# Fitting a minibinder to a putative gamma-glutamylcyclotransferase

A phenylalanine sits on a loop of our target, a putative gamma-glutamylcyclotransferase, offering a flat, oily ring to pack against. The same site includes a tryptophan, a proline and several acidic side chains. Facing them is a helical minibinder of 78 residues.

Target: MNRLFVYGTLCPNRENAHILGGIGGDWQKAFVRGTVHILDWGPDKGLPAIVLNQKDALVEGYLFSTEKLQENWQMLDDFEGFQYQRVQTEVHLDSGEKILAWTYVMKEQD

Starting binder: FRELVRRNFDAAIRAMLRQAEENPSSRSFQRWRAMLLDALARGDRARIEDILVEHIEWIELNPEKFNQFMRLLEEEAQ

Structure prediction before any mutation:
Amino acid sequence: MNRLFVYGTLCPNRENAHILGGIGGDWQKAFVRGTVHILDWGPDKGLPAIVLNQKDALVEGYLFSTEKLQENWQMLDDFEGFQYQRVQTEVHLDSGEKILAWTYVMKEQD
Amino acid sequence: FRELVRRNFDAAIRAMLRQAEENPSSRSFQRWRAMLLDALARGDRARIEDILVEHIEWIELNPEKFNQFMRLLEEEAQ
Repeated sequence: MNRLFVYGTLCPNRENAHILGGIGGDWQKAFVRGTVHILDWGPDKGLPAIVLNQKDALVEGYLFSTEKLQENWQMLDDFEGFQYQRVQTEVHLDSGEKILAWTYVMKEQD
Repeated sequence: FRELVRRNFDAAIRAMLRQAEENPSSRSFQRWRAMLLDALARGDRARIEDILVEHIEWIELNPEKFNQFMRLLEEEAQ
């Protein structure tokens, strides 16, 4: 799967936009259902981390698409670190279409 | 971990800095490095100990990186 949904600092015009910009790909507005929490411990304190839940409101973000993701998943996993984990989720596009993508969510502590 | 840090204070500092050097693409390790360097510049030993302990607690989330840190710590403690 060559799609990544982002909702935080990896977004265009945010402080880490250069990471995905360096890979290069296509961007479009997208949404997932969940609740964004702000991490309160560790090196990523202050950064957003979503908990996905189909009963929650839509969270606006961006879908990044490129075949080049295949060779960059390890670098992205290393960048995001241990307070996040990468999962597949259904993403809602502006068209109303639903499509599967990877996204980084809050890592469960239990 | 606090006792480990206290007994190996200087070695833990060097191991943490070396681990950040070995992980240049990691947002988290670079943020750790920045916090540690700031505490070192201020001479705030209690804060340095807190950072070192929190770093170890955080890297336990990833056994590979935890093992890396422990190997670096052993090397620096020699």

Every structure and effect here comes from comparing computer predictions, with nothing measured. Each mutant makes one change to the best design so far, and only improvements are carried forward.

## 1. W32M

Problem: What happens when methionine replaces tryptophan in the binder's second helix?

Solution: Predicted affinity holds steady, so W32 stays. Tryptophan rests against the target's G42 and P43, while methionine reaches only P43, and the binder's M35 loses its own P43 contact. The full ring appears dispensable here.

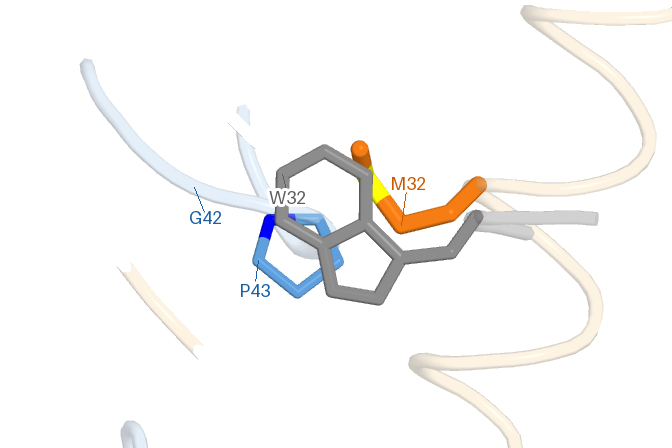
W32M, with the old side chain in gray, the new one in orange and the target's G42 and P43 in blue. Throughout, dashed lines are the polar contacts of just the one model drawn; a bond that most other predictions lack is treated as absent in the text.

## 2. F29I

Problem: How does isoleucine compare with phenylalanine in the same helix?

Solution: Predicted affinity decreases sharply. F29 lies against the target's F82, but the mutant cannot be placed reliably on the target. Isoleucine branches close to the backbone and may suit the helix or its packing less well than a flat ring.

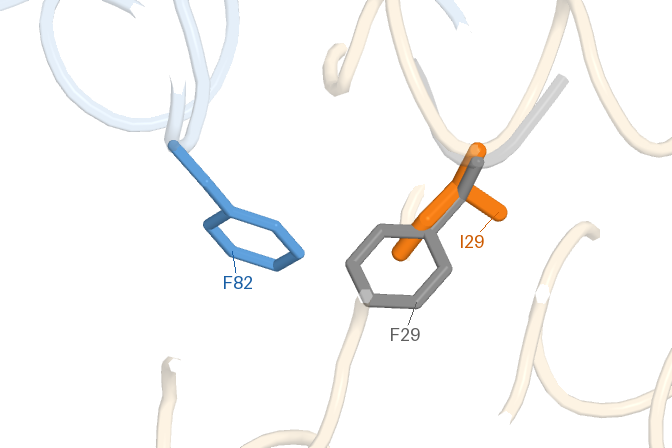
F29I beside the target's F82.

## 3. S26E

Problem: What does a negative charge do in the loop before helix 2?

Solution: Predicted affinity is about the same, and serine stays. S26 grazes the target's D78 and F79. Glutamate packs against D78 but also brings like charges together, so the effects may cancel.

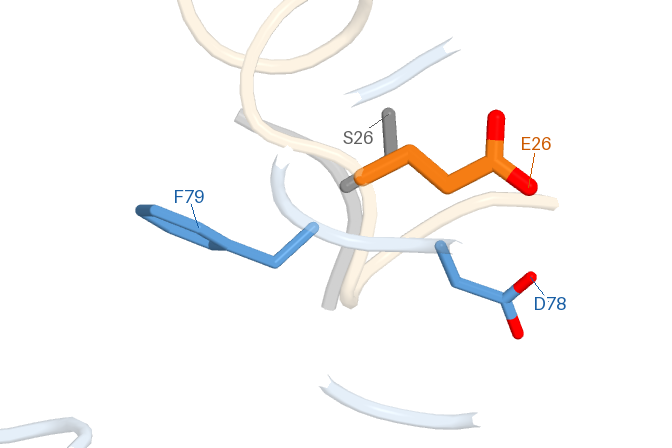
S26E with the target's D78 and F79.

## 4. S28A

Problem: Does it matter if this helix 2 serine loses its hydroxyl?

Solution: Predicted affinity hardly moves, so S28 remains. Alanine keeps the packing against the target's P43 and gives up a hydrogen bond to its D44, suggesting that this bond contributes little.

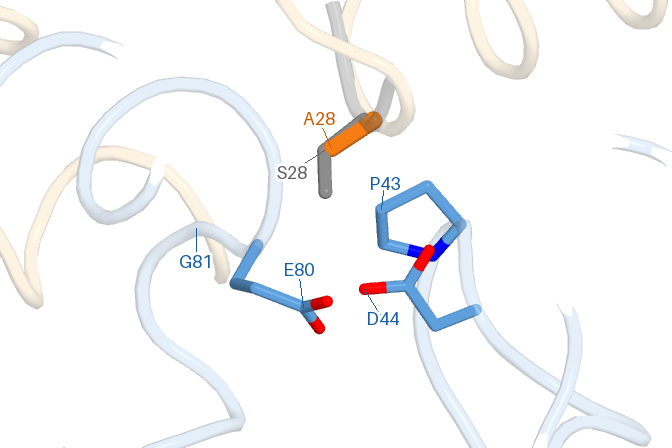
S28A among the target's P43, D44, E80 and G81.

## 5. S25G

Problem: What comes of putting glycine in the loop before helix 2?

Solution: Predicted affinity increases, and the change is kept. Serine only brushes the target's F79, and glycine is just as lightly in touch with D78 and F79. These contacts explain little, though glycine's backbone freedom might help the loop settle.

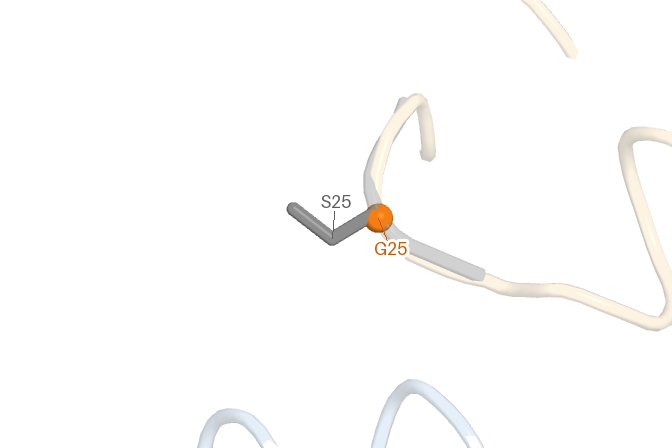
S25G, with no target residue close enough to draw.

## 6. F1M

Problem: What if the binder begins with methionine instead of phenylalanine?

Solution: The change increases predicted affinity, so M1 joins G25 in the best design so far. Neither side chain makes lasting contact with the target, which leaves the gain unexplained.

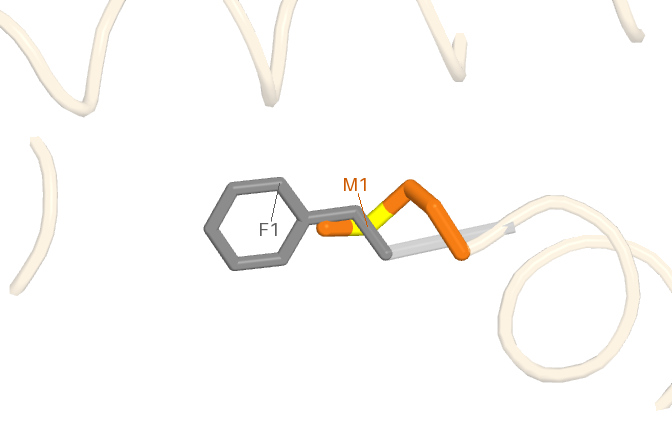
F1M, with no target residue within drawing range.

## 7. K65S

Problem: How does the binder respond when a long, charged lysine in helix 4 becomes serine?

Solution: Predicted affinity increases greatly, and S65 is carried forward. Lysine packs against the target's F82, which serine only skims. Elsewhere, the binder's E54 gains packing against target W41 and its W58 gains a hydrogen bond to target Q83, while its R31 loses one to the backbone of target K45. Removing bulk may let helix 3 sit more snugly.

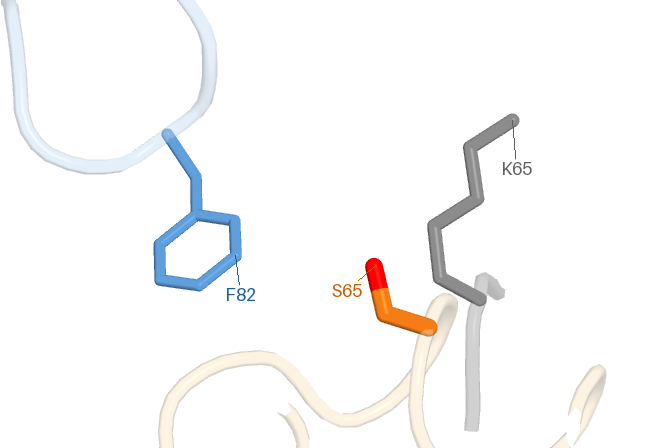
K65S next to the target's F82.

## 8. N62E

Problem: What does glutamate do in the loop between helices 3 and 4?

Solution: There is a large decrease in predicted affinity. Both side chains touch the target's F82, but binder E54 and W58 lose their packing against target W41 and Q83, respectively. Binder R31 regains its bond to target K45, apparently too little to compensate.

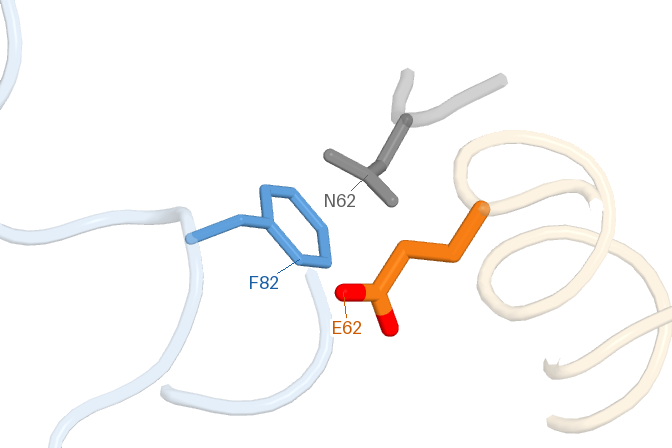
N62E alongside the target's F82.

## 9. N62S

Problem: And a small, neutral serine at the same position?

Solution: Predicted affinity again decreases steeply. Contact with the target's F82 survives, yet binder E54 loses both its packing on target W41 and its hydrogen bond to the backbone of target G42. Since such different replacements both cost so much, asparagine may shape the loop that positions helix 3.

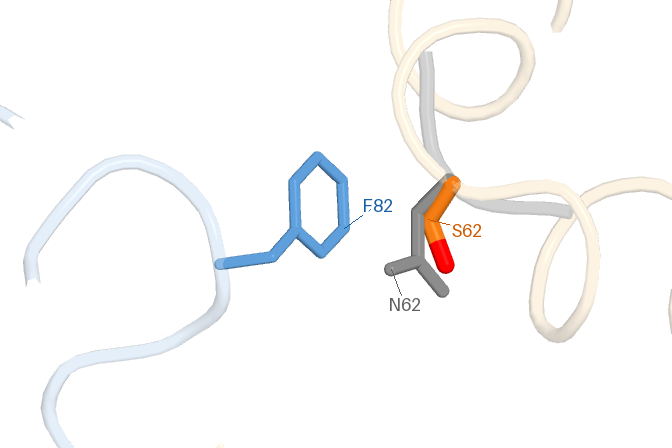
N62S and the target's F82.

## 10. E54L

Problem: How does oily leucine fare in place of this helix 3 glutamate?

Solution: Predicted affinity decreases. Glutamate lies against the target's W41 and hydrogen-bonds to its G42 backbone, whereas leucine, whose side chain cannot form that bond, finds no stable contact. Among the wider shifts, binder W58 loses its bond to target Q83, and binder R27 its packing against target L47.

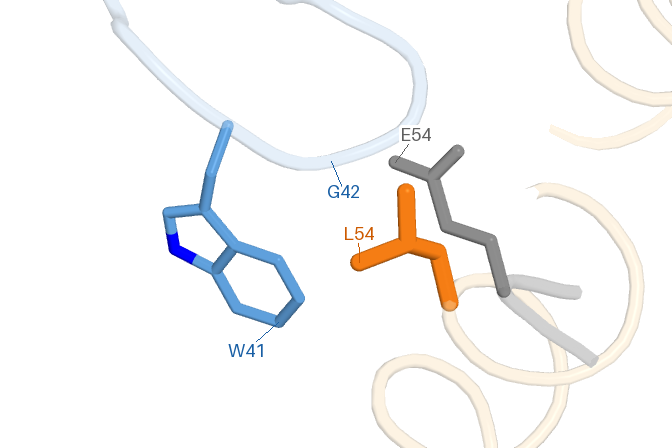
E54L with the target's W41 and G42.

## 11. E54D

Problem: What about the same negative charge on a shorter side chain?

Solution: Aspartate decreases predicted affinity markedly. The contacts with the target's W41 and G42 vanish, as does the bond from binder W58 to target Q83. Taken with the leucine mutant, this suggests the position needs both glutamate's reach and its polar tip.

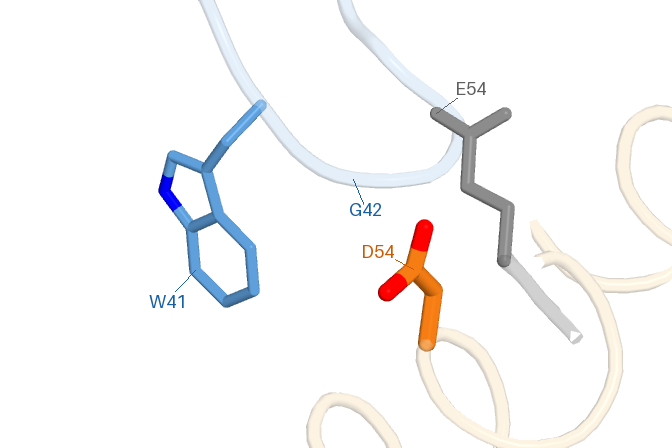
E54D near the target's W41 and G42.

## 12. S28R

Problem: What happens when this small helix 2 residue grows into arginine?

Solution: Predicted affinity decreases by a wide margin. Serine tucks against the target's P43 and bonds to its D44, but the mutant has no dependable binding arrangement. Because alanine is tolerated, crowding is a likelier cause than the lost hydroxyl.

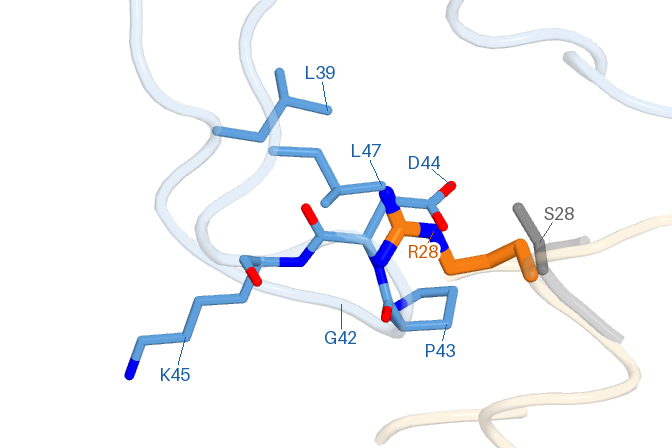
The S28R mutant laid onto the earlier design's pose, with the target's L39, G42, P43, D44, K45 and L47.

## 13. R27W

Problem: What is the effect of trading arginine for tryptophan at the start of helix 2?

Solution: The result is a steep decrease in predicted affinity. R27 forms salt bridges with the target's D44 and E80, packs against its L47, F79 and E80, and hydrogen-bonds to the backbone of F79 and E80. With tryptophan, the binder's placement becomes uncertain, plausibly because a rigid, neutral ring cannot pair with those acids.

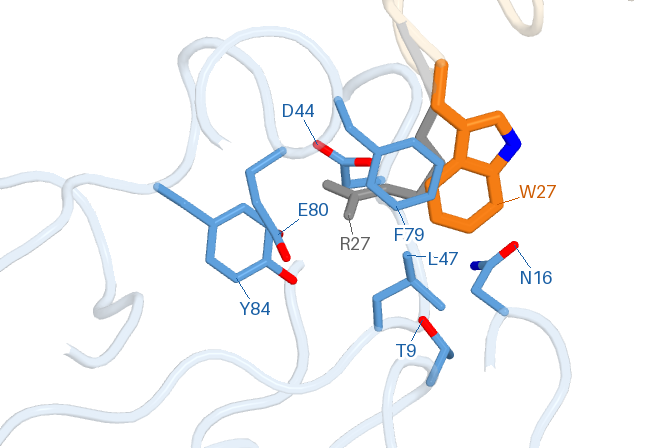
R27W amid target residues including D44, L47, F79 and E80.

## 14. R47E

Problem: Does reversing a charge in the binder's third helix make a difference?

Solution: Predicted affinity is essentially unchanged, and arginine stays. Neither residue engages the target consistently, which probably explains the indifference.

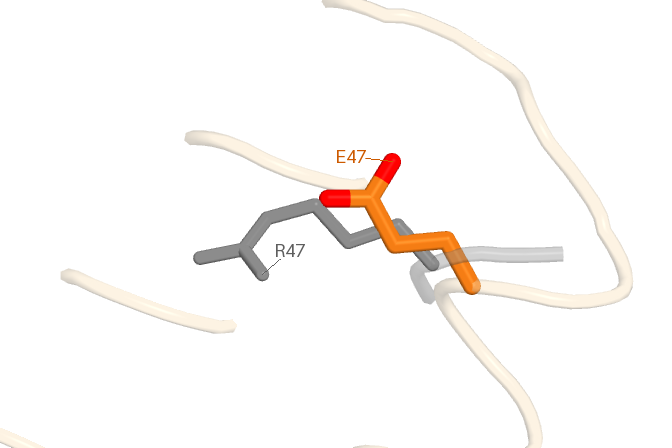
R47E, with no target residue near enough to show.

## 15. W58V

Problem: What follows when the tryptophan at position 58 in helix 3 shrinks to valine?

Solution: Predicted affinity decreases. Tryptophan spans the target's W41, P43, F82 and Q83 and hydrogen-bonds to Q83, while valine reaches only W41 and F82. The binder's S28 and F29 pick up packing against F82, but that seems a poor substitute for a broad ring bridging both target loops.

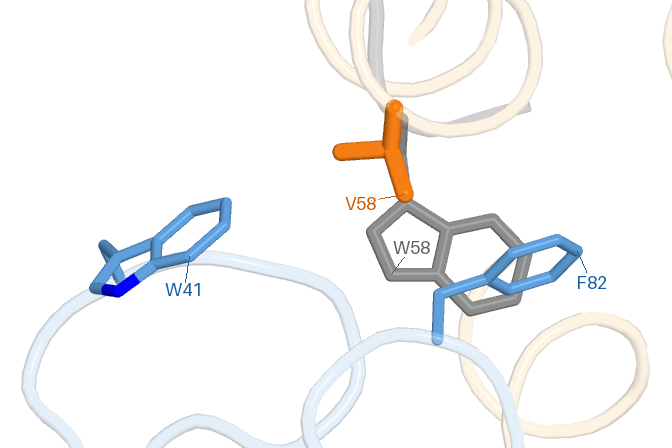
W58V with the target's W41 and F82, the old binder laid onto the new pose.

## 16. S65L

Problem: How does leucine compare with serine in helix 4?

Solution: It brings a large decrease in predicted affinity. Leucine presses against the target's F82, which serine scarcely meets, but binder M35 loses target P43 and binder E54 loses its packing on target W41. As with lysine, bulk here seems to come at the expense of contacts elsewhere.

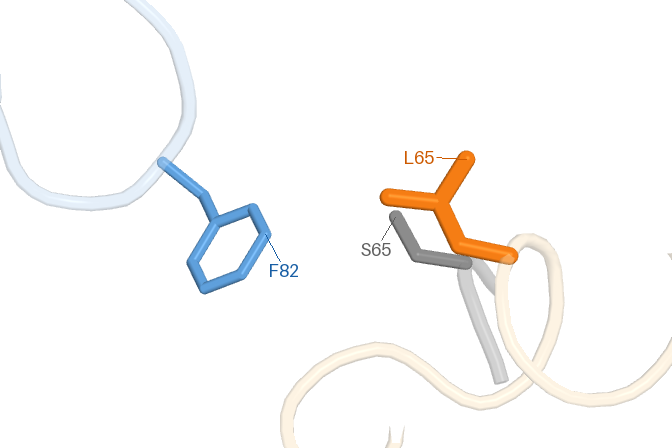
S65L beside the target's F82.

## 17. R27F

Problem: What does phenylalanine, a smaller aromatic than tryptophan, do at the start of helix 2?

Solution: Predicted affinity decreases heavily, and no trustworthy bound structure emerges. Phenylalanine cannot reproduce arginine's salt bridges to the target's D44 and E80. Both aromatic mutants suggest that this pocket prefers a slender, positively charged side chain.

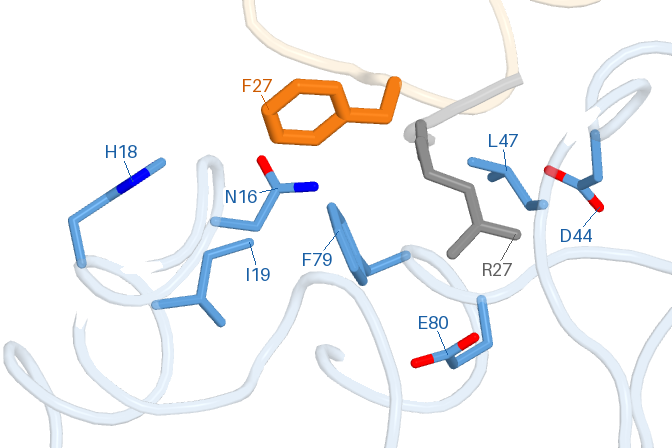
R27F amid target residues including D44, L47, F79 and E80.

## The best design

The best design overall is mutant 7, which carries F1M, S25G and K65S. Its predicted affinity is far higher than the starting binder's, and its interface is modelled with confidence.

Final binder: MRELVRRNFDAAIRAMLRQAEENPGSRSFQRWRAMLLDALARGDRARIEDILVEHIEWIELNPESFNQFMRLLEEEAQ

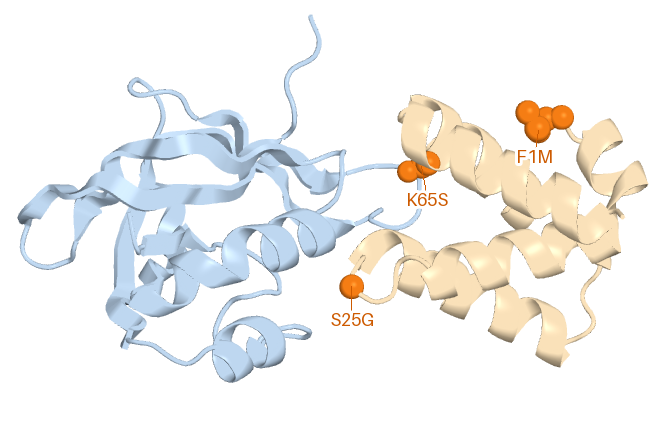
The whole final complex, with the target in pale blue, the binder in pale orange and the side chains that differ from the start as orange spheres.

## What this target wants

The predictions favor arginine at binder position 27 to pair with the target's D44 and E80, tryptophan at 58 to bridge the target loops bearing W41 and F82, and glutamate at 54 to reach the target's W41 and G42. They also prefer asparagine at 62 and, at least in the starting design, phenylalanine over isoleucine at 29. The binder's R31, W32 and M35 cover target P43, with methionine tolerated at 32.

Elsewhere on the binder, they favor small residues: glycine at 25, serine or alanine at 28, and serine at 65. Methionine at 1 is preferred for no visible reason. They argue against aromatic rings at 27, a shorter or oily side chain at 54, a small one at 58, and bulk at 28 or 65, even when that bulk adds a contact of its own.